# Shaping an antibody against a bacterial transcriptional regulator

The surface this antibody Fv covers is largely helical, with hydrophobic side chains bordered by charged ones and loops at its edge. The target is a bacterial transcriptional regulator, possibly a single domain of it.

Target sequence: MALTSDFKKTIRDRAQNDKSFRQALLIEAVSELLADNLDVAKSLLRDYINATIAFEPLAKKIHKNSKSLQRMFSKSGNPTAESLFSVISVLQEAEGIKLTVSVAH

Starting heavy and light chains: VH: EVQLVESGGGLVQPGGSLRLSCEASEIPLRLQVMNWVRQAPGKGLEWVSIIWFGGKTNYADSVKGRFTISRDNSKNTMYLQMNSLRAEDTAVYYCARLRFVTFKMFWGQGTLVTVSS VL: QSVLTQPPSVSAAPGQKVTISCSGSSSNIGKFVVSWYQQLPGTAPKLLIYDNNKRPSGIPDRFSGSKSGTSATLGITGLQTGDEADYYCGTAGDNLYKTVFGGGTKLTVL

A model of the two together, with the target as the first chain:
Amino acid sequence: MALTSDFKKTIRDRAQNDKSFRQALLIEAVSELLADNLDVAKSLLRDYINATIAFEPLAKKIHKNSKSLQRMFSKSGNPTAESLFSVISVLQEAEGIKLTVSVAH
Amino acid sequence: EVQLVESGGGLVQPGGSLRLSCEASEIPLRLQVMNWVRQAPGKGLEWVSIIWFGGKTNYADSVKGRFTISRDNSKNTMYLQMNSLRAEDTAVYYCARLRFVTFKMFWGQGTLVTVSS
Amino acid sequence: QSVLTQPPSVSAAPGQKVTISCSGSSSNIGKFVVSWYQQLPGTAPKLLIYDNNKRPSGIPDRFSGSKSGTSATLGITGLQTGDEADYYCGTAGDNLYKTVFGGGTKLTVL
């Protein structure tokens, strides 16, 4: 499922101005990854990154080429597990949180 | 299974107060977008309040100024403090967890509040 | 006065198909995804459809959802007497700061 442009704008606007929303957005992105919804997760992470750290500083921090990273998170991109988890790790650190996993039966 | 259990409902006179609780199993409520939704007897669902990760809240106009949603993370419990109750507040009150991107709402079993003299 | 408009009731015979409409606006359905809830008599609402057209585990494929513009539709085929329930659509509003519901539709299987 692709998010509408109005929905994406709402996400970006809130992410820029609301720390608790940014944290919720990161949690939702990881939850969507675990539900095998990569397209949704990429879109959420892309909007988060553009509203916060930006791709160029992020790419430098994880030792990747910035254009390569942007392409991986584009609509047609298919990021590696290494790239996804490196990004999530940096974003967790930037938000001052540590995500953990629990099991629901 | 993740479960939400409401409690604290009962009979109260108009103008009175009541506090509802919602306890969650298997998930930390501090990391959830949580709602209260009510249903008057024989009527439809009416959204009451929302609390976001980090504590931001919003309320339906019909309850604004009278109801307060809150969360105690040490007890993994969400509350709805209801003051200045009116007959039209009579309803089953549900707590509900919201996955906000895909709009999945998961509901508790509800607790009945009756406001009557 | 629900924010989203649903027909108050629909009915059909066992084995047939029914659709339930949900009409909103550009500030809710036109902007956000729609979910549907089944409420059997005396029970809490249960998630039936989310993300416009997806079924959670355990919901049979005779339940379907769609969205077009500012409207959404729930479809139920192969009607069974156990499908008699109230059905609600829901979506976000106010830039995700609120939830809005339809008024509910009572389905009767004759």

All structures and effects on binding here are computed, and none has been tested by experiment. Numbering runs sequentially along each chain. Antibody residues are marked heavy or light, and unmarked residues are the target's. Each trial modifies the template, the best design so far.

## Heavy tryptophan 52 to methionine and phenylalanine 100 to valine

Heavy Trp52 lies against Arg14, Phe21 and Ala24, and heavy Phe100 against Phe21, Ala24 and Glu28. What happens when both become aliphatic?

The calculation disfavors the pair. No reliable binding pose emerges. Lost aromatic coverage of Phe21 is a plausible cause, though neither replacement is tested alone.

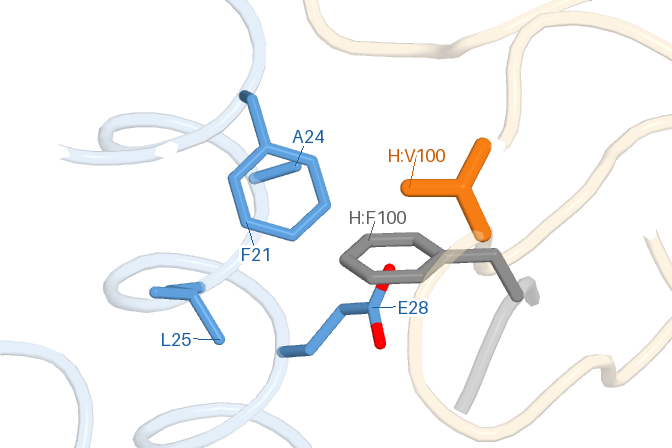
Heavy phenylalanine 100 to valine near Phe21, Ala24, Leu25 and Glu28, with the old side chain gray, the new one orange and target residues blue. Throughout, dashed lines are the polar contacts of just the one model drawn; the text counts only contacts that most of the models share.

## Light phenylalanine 32 to tyrosine

Light Phe32 rests on Phe7. What does adding a hydroxyl do?

The modelled interface improves, and this becomes the template. The ring still meets Phe7, while light Asn95 gains a hydrogen bond to Thr10. Tyrosine may suit this border between hydrophobic and polar surface.

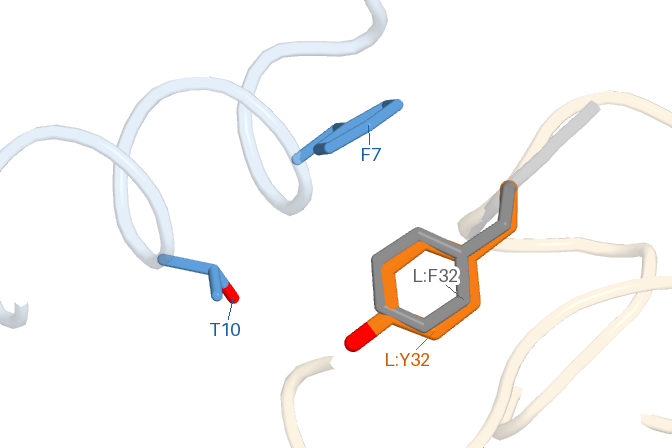
Light phenylalanine 32 to tyrosine, beside Phe7 and Thr10.

## Heavy phenylalanine 53 to proline

Heavy Phe53 spans Ser20, Gln23, Ala24 and Ile27. How does a compact, rigid residue compare?

Proline is favored by the calculation and is kept. It touches only Ala24 and Ile27, but heavy Gly55 and Lys56 gain backbone hydrogen bonds to Ser20, even as light-chain contacts with Thr10 are lost. Proline probably helps the loop settle against the helix.

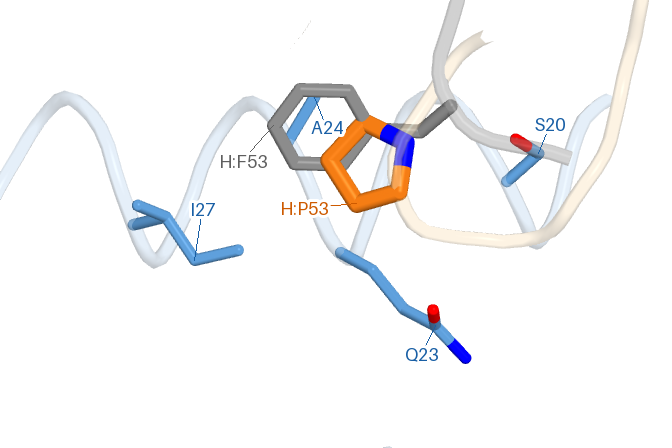
Heavy phenylalanine 53 to proline, with Ser20, Gln23, Ala24 and Ile27.

## Heavy proline 53 to aspartate, heavy arginine 99 to lysine and light tyrosine 97 to proline

Heavy Pro53 contacts Ala24 and Ile27, heavy Arg99 forms salt bridges with Glu28 and Glu32, and light Tyr97 leans on Arg14. How does the combination fare?

It is strongly disfavored, and no dependable pose is found. Placing a charge against hydrophobic surface could contribute, but so could the other replacements.

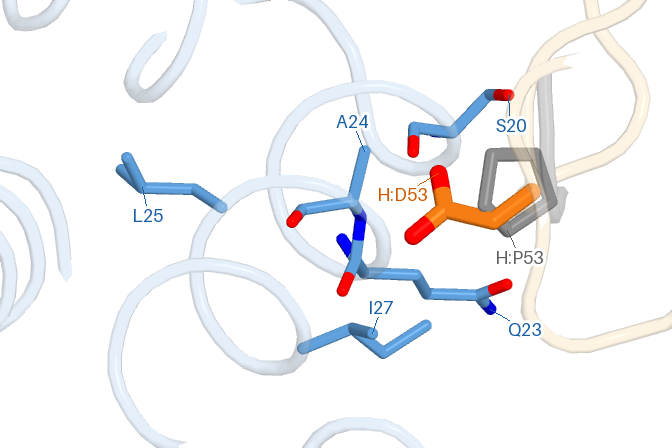
Heavy proline 53 to aspartate, laid onto the earlier design's pose near Ser20, Gln23, Ala24 and Ile27.

## Heavy threonine 102 to phenylalanine, light lysine 31 to isoleucine and light leucine 96 to phenylalanine

Heavy Thr102 grazes Glu28 and Glu32, light Lys31 meets Asp6, and light Leu96 touches Phe7, Thr10 and Phe21, with a backbone bond to Arg14. What does greater hydrophobicity bring?

The modelled interface improves, so all three carry forward. Heavy Phe102 reaches Met1, Glu32 and Val40, light Phe96 adds Ile11, and light Ile31 makes only glancing contact. Light Tyr97 also bonds to Asp18. Fuller hydrophobic packing is the likely benefit, with credit unassigned.

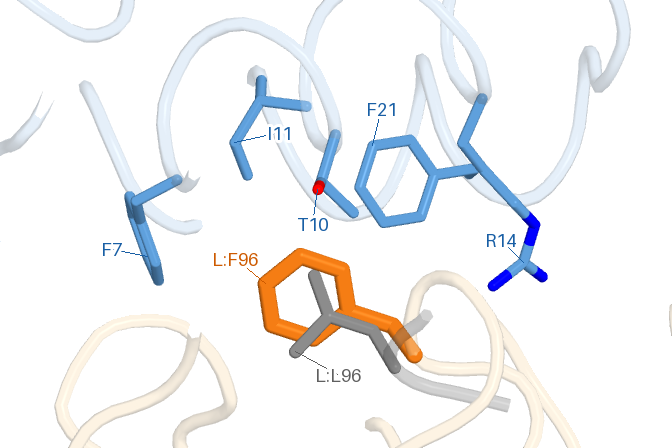
Light leucine 96 to phenylalanine, among Phe7, Thr10, Ile11, Arg14 and Phe21.

## Light tyrosine 97 to proline

Light Tyr97 lies along Arg14 and hydrogen bonds to it and Asp18. What follows when proline alone replaces it?

The modelled interface deteriorates sharply. Proline scarcely reaches Arg14, heavy Trp52 loses that contact too, and heavy Gly54 and Gly55 release Ser20. Lost side-chain reach and a constrained backbone probably both matter.

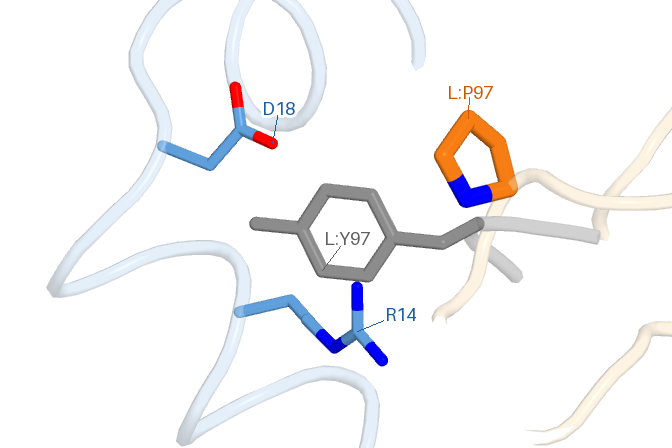
Light tyrosine 97 to proline, facing Arg14 and Asp18.

## Heavy phenylalanine 102 to threonine and light asparagine 95 to serine

Heavy Phe102 covers Met1, Glu32 and Val40, while light Asn95 touches Thr10 and bonds to Arg14 through the backbone. How do smaller residues compare?

The calculation is essentially indifferent, and the template stays. Threonine only brushes the target, and serine preserves the Arg14 bond. Neither original side chain seems essential, unless the effects cancel.

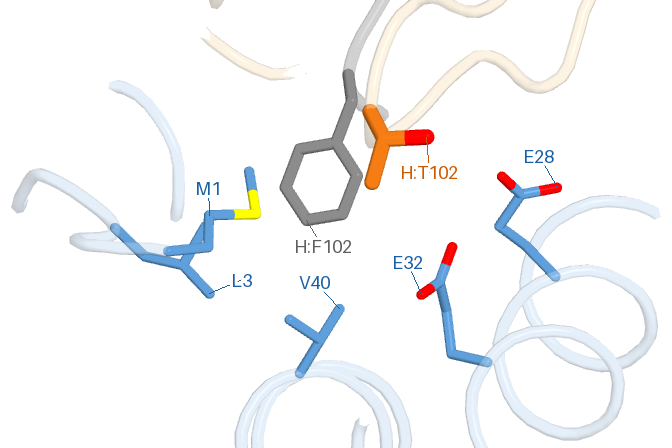
Heavy phenylalanine 102 to threonine, near Met1, Glu28, Glu32 and Val40.

## Light phenylalanine 96 to serine

Light Phe96 nestles among Phe7, Thr10, Ile11 and Phe21. What does a small polar residue do here?

Serine is disfavored by the calculation. It makes a backbone hydrogen bond to Arg14 but gives up the packing, suggesting that this patch needs hydrophobic bulk.

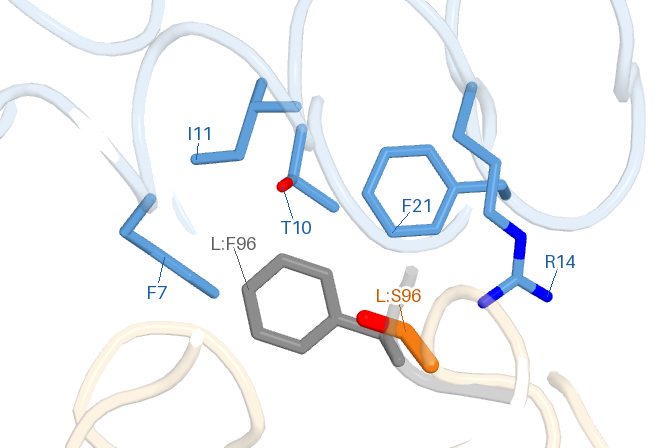
Light phenylalanine 96 to serine, with Phe7, Thr10, Ile11, Arg14 and Phe21.

## Heavy phenylalanine 100 to asparagine

Heavy Phe100 sits against Phe21, Ala24, Leu25 and Glu28. How does an amide compare with the ring?

The modelled interface deteriorates badly. Asparagine merely skims Phe21 and Glu28, and heavy Arg99 loses its salt bridges. The ring appears both to cover nonpolar surface and to position its charged neighbor.

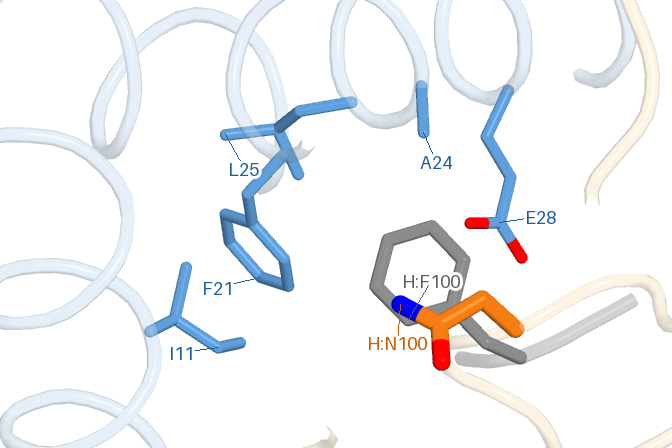
Heavy phenylalanine 100 to asparagine, beside Phe21, Ala24, Leu25 and Glu28.

## Light tyrosine 97 to arginine

Light Tyr97 engages Arg14 and Asp18. What does a positive charge do beside them?

The modelled interface is about as good as before, and tyrosine stays. Arginine still lies against Arg14, despite the like charge and lost hydrogen bonds. Packing by a long side chain may therefore matter more than those particular bonds.

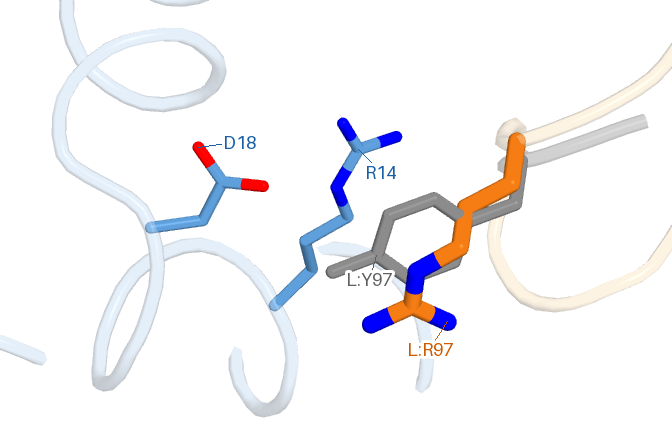
Light tyrosine 97 to arginine, next to Arg14 and Asp18.

## Heavy isoleucine 27 to leucine, glycine 55 to arginine and valine 101 to threonine

Heavy Ile27 grazes Ser102, heavy Gly55 bonds to Ser20, and heavy Val101 contacts Phe7, Glu28 and Leu44. Where does this set lead?

The calculation disfavors it. Leucine has no stable contact, and arginine loses the Ser20 bond. Threonine hydrogen bonds to Glu28 but leaves Phe7, while heavy Arg99 loses its Glu28 salt bridge. The new bonds apparently fail to offset these losses.

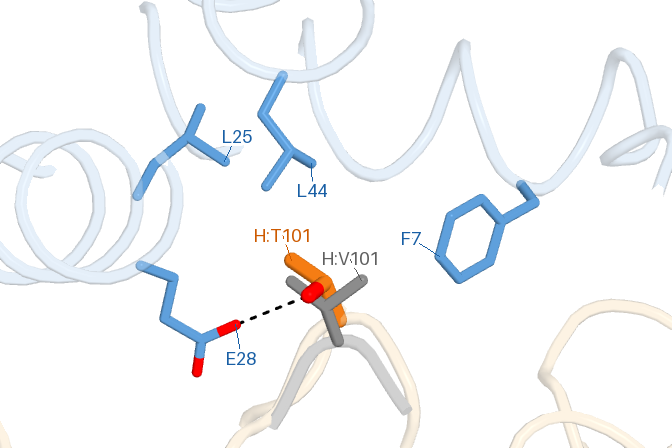
Heavy valine 101 to threonine, among Phe7, Leu25, Glu28 and Leu44.

## Heavy proline 53 to tyrosine and light asparagine 95 to tryptophan

Heavy Pro53 meets Ala24 and Ile27, and light Asn95 meets Thr10 and Arg14. What do large rings offer?

They are heavily disfavored. Tyrosine reaches Gln23, Ile27 and Ile97 and bonds to Ser20, and tryptophan lies on Thr10 and Arg14. However, heavy Gly54 and Gly55 lose their Ser20 bonds, so the added bulk may displace that loop. Either replacement could be responsible.

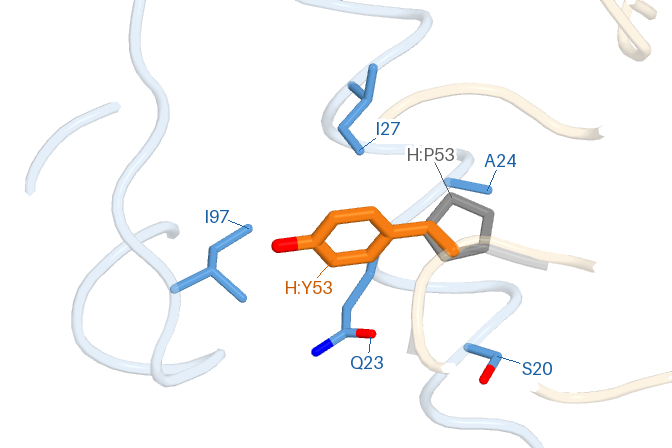
Heavy proline 53 to tyrosine, with Ser20, Gln23, Ala24, Ile27 and Ile97.

## Light tyrosine 32 to proline

Light Tyr32 covers Phe7 and Thr10. How does proline fare in this loop?

The modelled interface deteriorates greatly. Proline hardly touches Thr4 and Phe7, heavy Val101 loses Phe7, and light Phe96 loses Ile11. The aromatic ring probably supports packing by both chains.

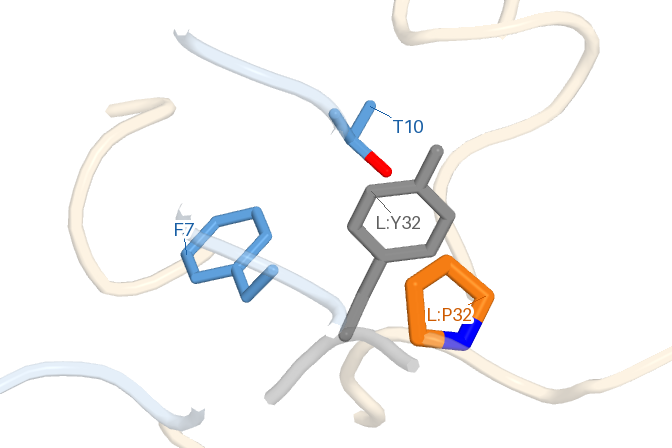
Light tyrosine 32 to proline, near Phe7 and Thr10.

## Heavy leucine 31 to glutamine and light asparagine 95 to glycine

Heavy Leu31 rests on Ile27, and light Asn95 touches Thr10 and bonds to Arg14. What comes of adding one amide and removing another?

The calculation favors the pair, which becomes the template. Glutamine retains Ile27 and hydrogen bonds to the backbone and side chain of Thr100, while glycine keeps the backbone bond to Arg14. The Thr100 bonds are a plausible source of the gain, but glycine may contribute.

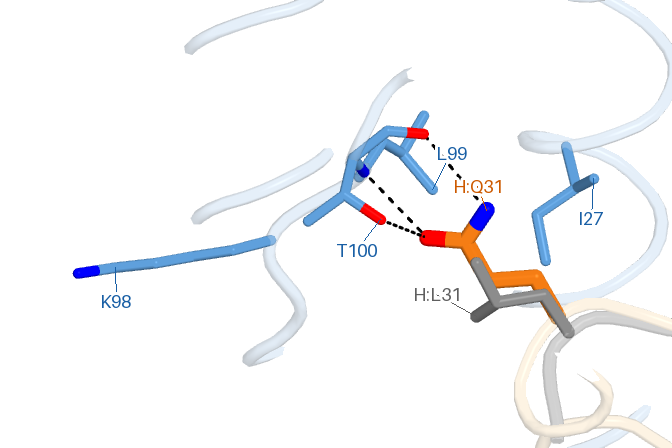
Heavy leucine 31 to glutamine, beside Ile27, Lys98, Leu99 and Thr100.

## Heavy glycine 54 to methionine, glycine 55 to tyrosine and phenylalanine 100 to glutamine

Heavy Gly54 and Gly55 bond to Ser20, the former also to Gln23, and heavy Phe100 covers Phe21, Ala24, Leu25 and Glu28. What does redistributing the bulk do?

The result is strongly disfavored. Methionine touches Ser20 and Gln23, and tyrosine grazes Ser20, but the glycines' bonds vanish. Glutamine meets Phe21 and Glu28 while abandoning Ala24 and Leu25. Losses at both sites probably contribute.

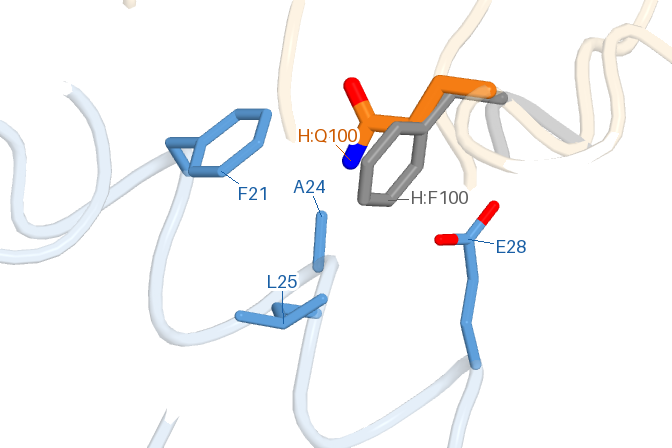
Heavy phenylalanine 100 to glutamine, with Phe21, Ala24, Leu25 and Glu28.

## Heavy glycine 54 to isoleucine, heavy phenylalanine 102 to serine and light tyrosine 97 to histidine

Heavy Gly54 bonds to Ser20 and Gln23, heavy Phe102 now contacts Ala2 and Val40, and light Tyr97 engages Arg14 and Asp18. How do these replacements fare together?

The modelled interface deteriorates. Isoleucine trades backbone bonds for contact with Lys19, Ser20 and Gln23, serine just brushes Met1, and histidine keeps only the Arg14 packing. Since the other two positions have tolerated change, losing the glycine is a reasonable but unproven suspect.

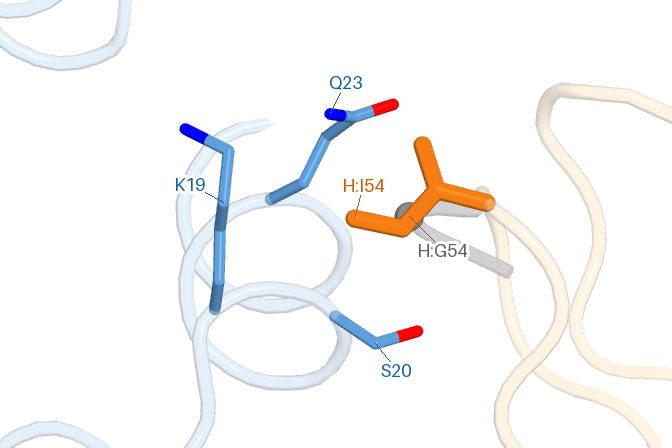
Heavy glycine 54 to isoleucine, near Lys19, Ser20 and Gln23.

## Light isoleucine 31 to tryptophan

Light Ile31 skims Thr4, Asp6, Phe7 and Thr10. What does a larger side chain achieve?

Tryptophan is disfavored by the calculation. It lies on Asp6 and bonds to Thr10, but light Tyr32 loses Thr10 and light Tyr97 loses its Arg14 hydrogen bond. The ring may unsettle its neighbors.

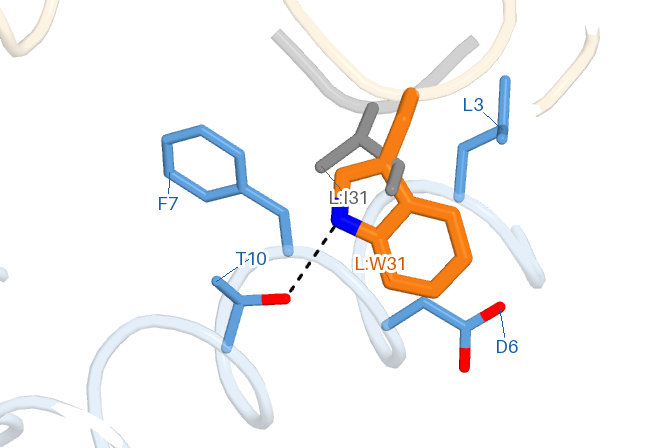
Light isoleucine 31 to tryptophan, with Leu3, Asp6, Phe7 and Thr10.

## What the predictions favor

The best design carries heavy Gln31, Pro53 and Phe102 with light Ile31, Tyr32, Gly95 and Phe96. The calculation strongly favors it over the start and models its interface with confidence.

Final sequences: VH: EVQLVESGGGLVQPGGSLRLSCEASEIPLRQQVMNWVRQAPGKGLEWVSIIWPGGKTNYADSVKGRFTISRDNSKNTMYLQMNSLRAEDTAVYYCARLRFVFFKMFWGQGTLVTVSS VL: QSVLTQPPSVSAAPGQKVTISCSGSSSNIGIYVVSWYQQLPGTAPKLLIYDNNKRPSGIPDRFSGSKSGTSATLGITGLQTGDEADYYCGTAGDGFYKTVFGGGTKLTVL

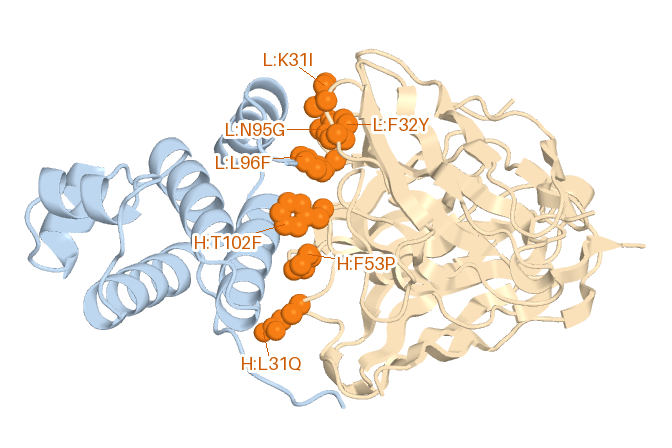
The whole final complex, with the target pale blue, the binder pale orange and side chains that differ from the start as orange spheres.

The predictions favor aromatic side chains at heavy 100 and light 32 and 96, covering the hydrophobic surface of Phe7, Ile11, Phe21, Ala24 and Leu25. Heavy Trp52 and Val101 extend this packing, and heavy Arg99 pairs with Glu28 and Glu32, although none of these three is tested alone.

Near Ser20, the calculation prefers proline at heavy 53 followed by glycines, whose backbones can approach the helix. Light 97 suits a long side chain against Arg14, and glutamine at heavy 31 offers hydrogen bonds to Thr100. Heavy 102 and light 95 appear to tolerate small residues.

The predictions argue against polar replacements at heavy 100 or light 96, proline at light 32 or 97, tryptophan at light 31 and, more tentatively, bulk at heavy 53 to 55.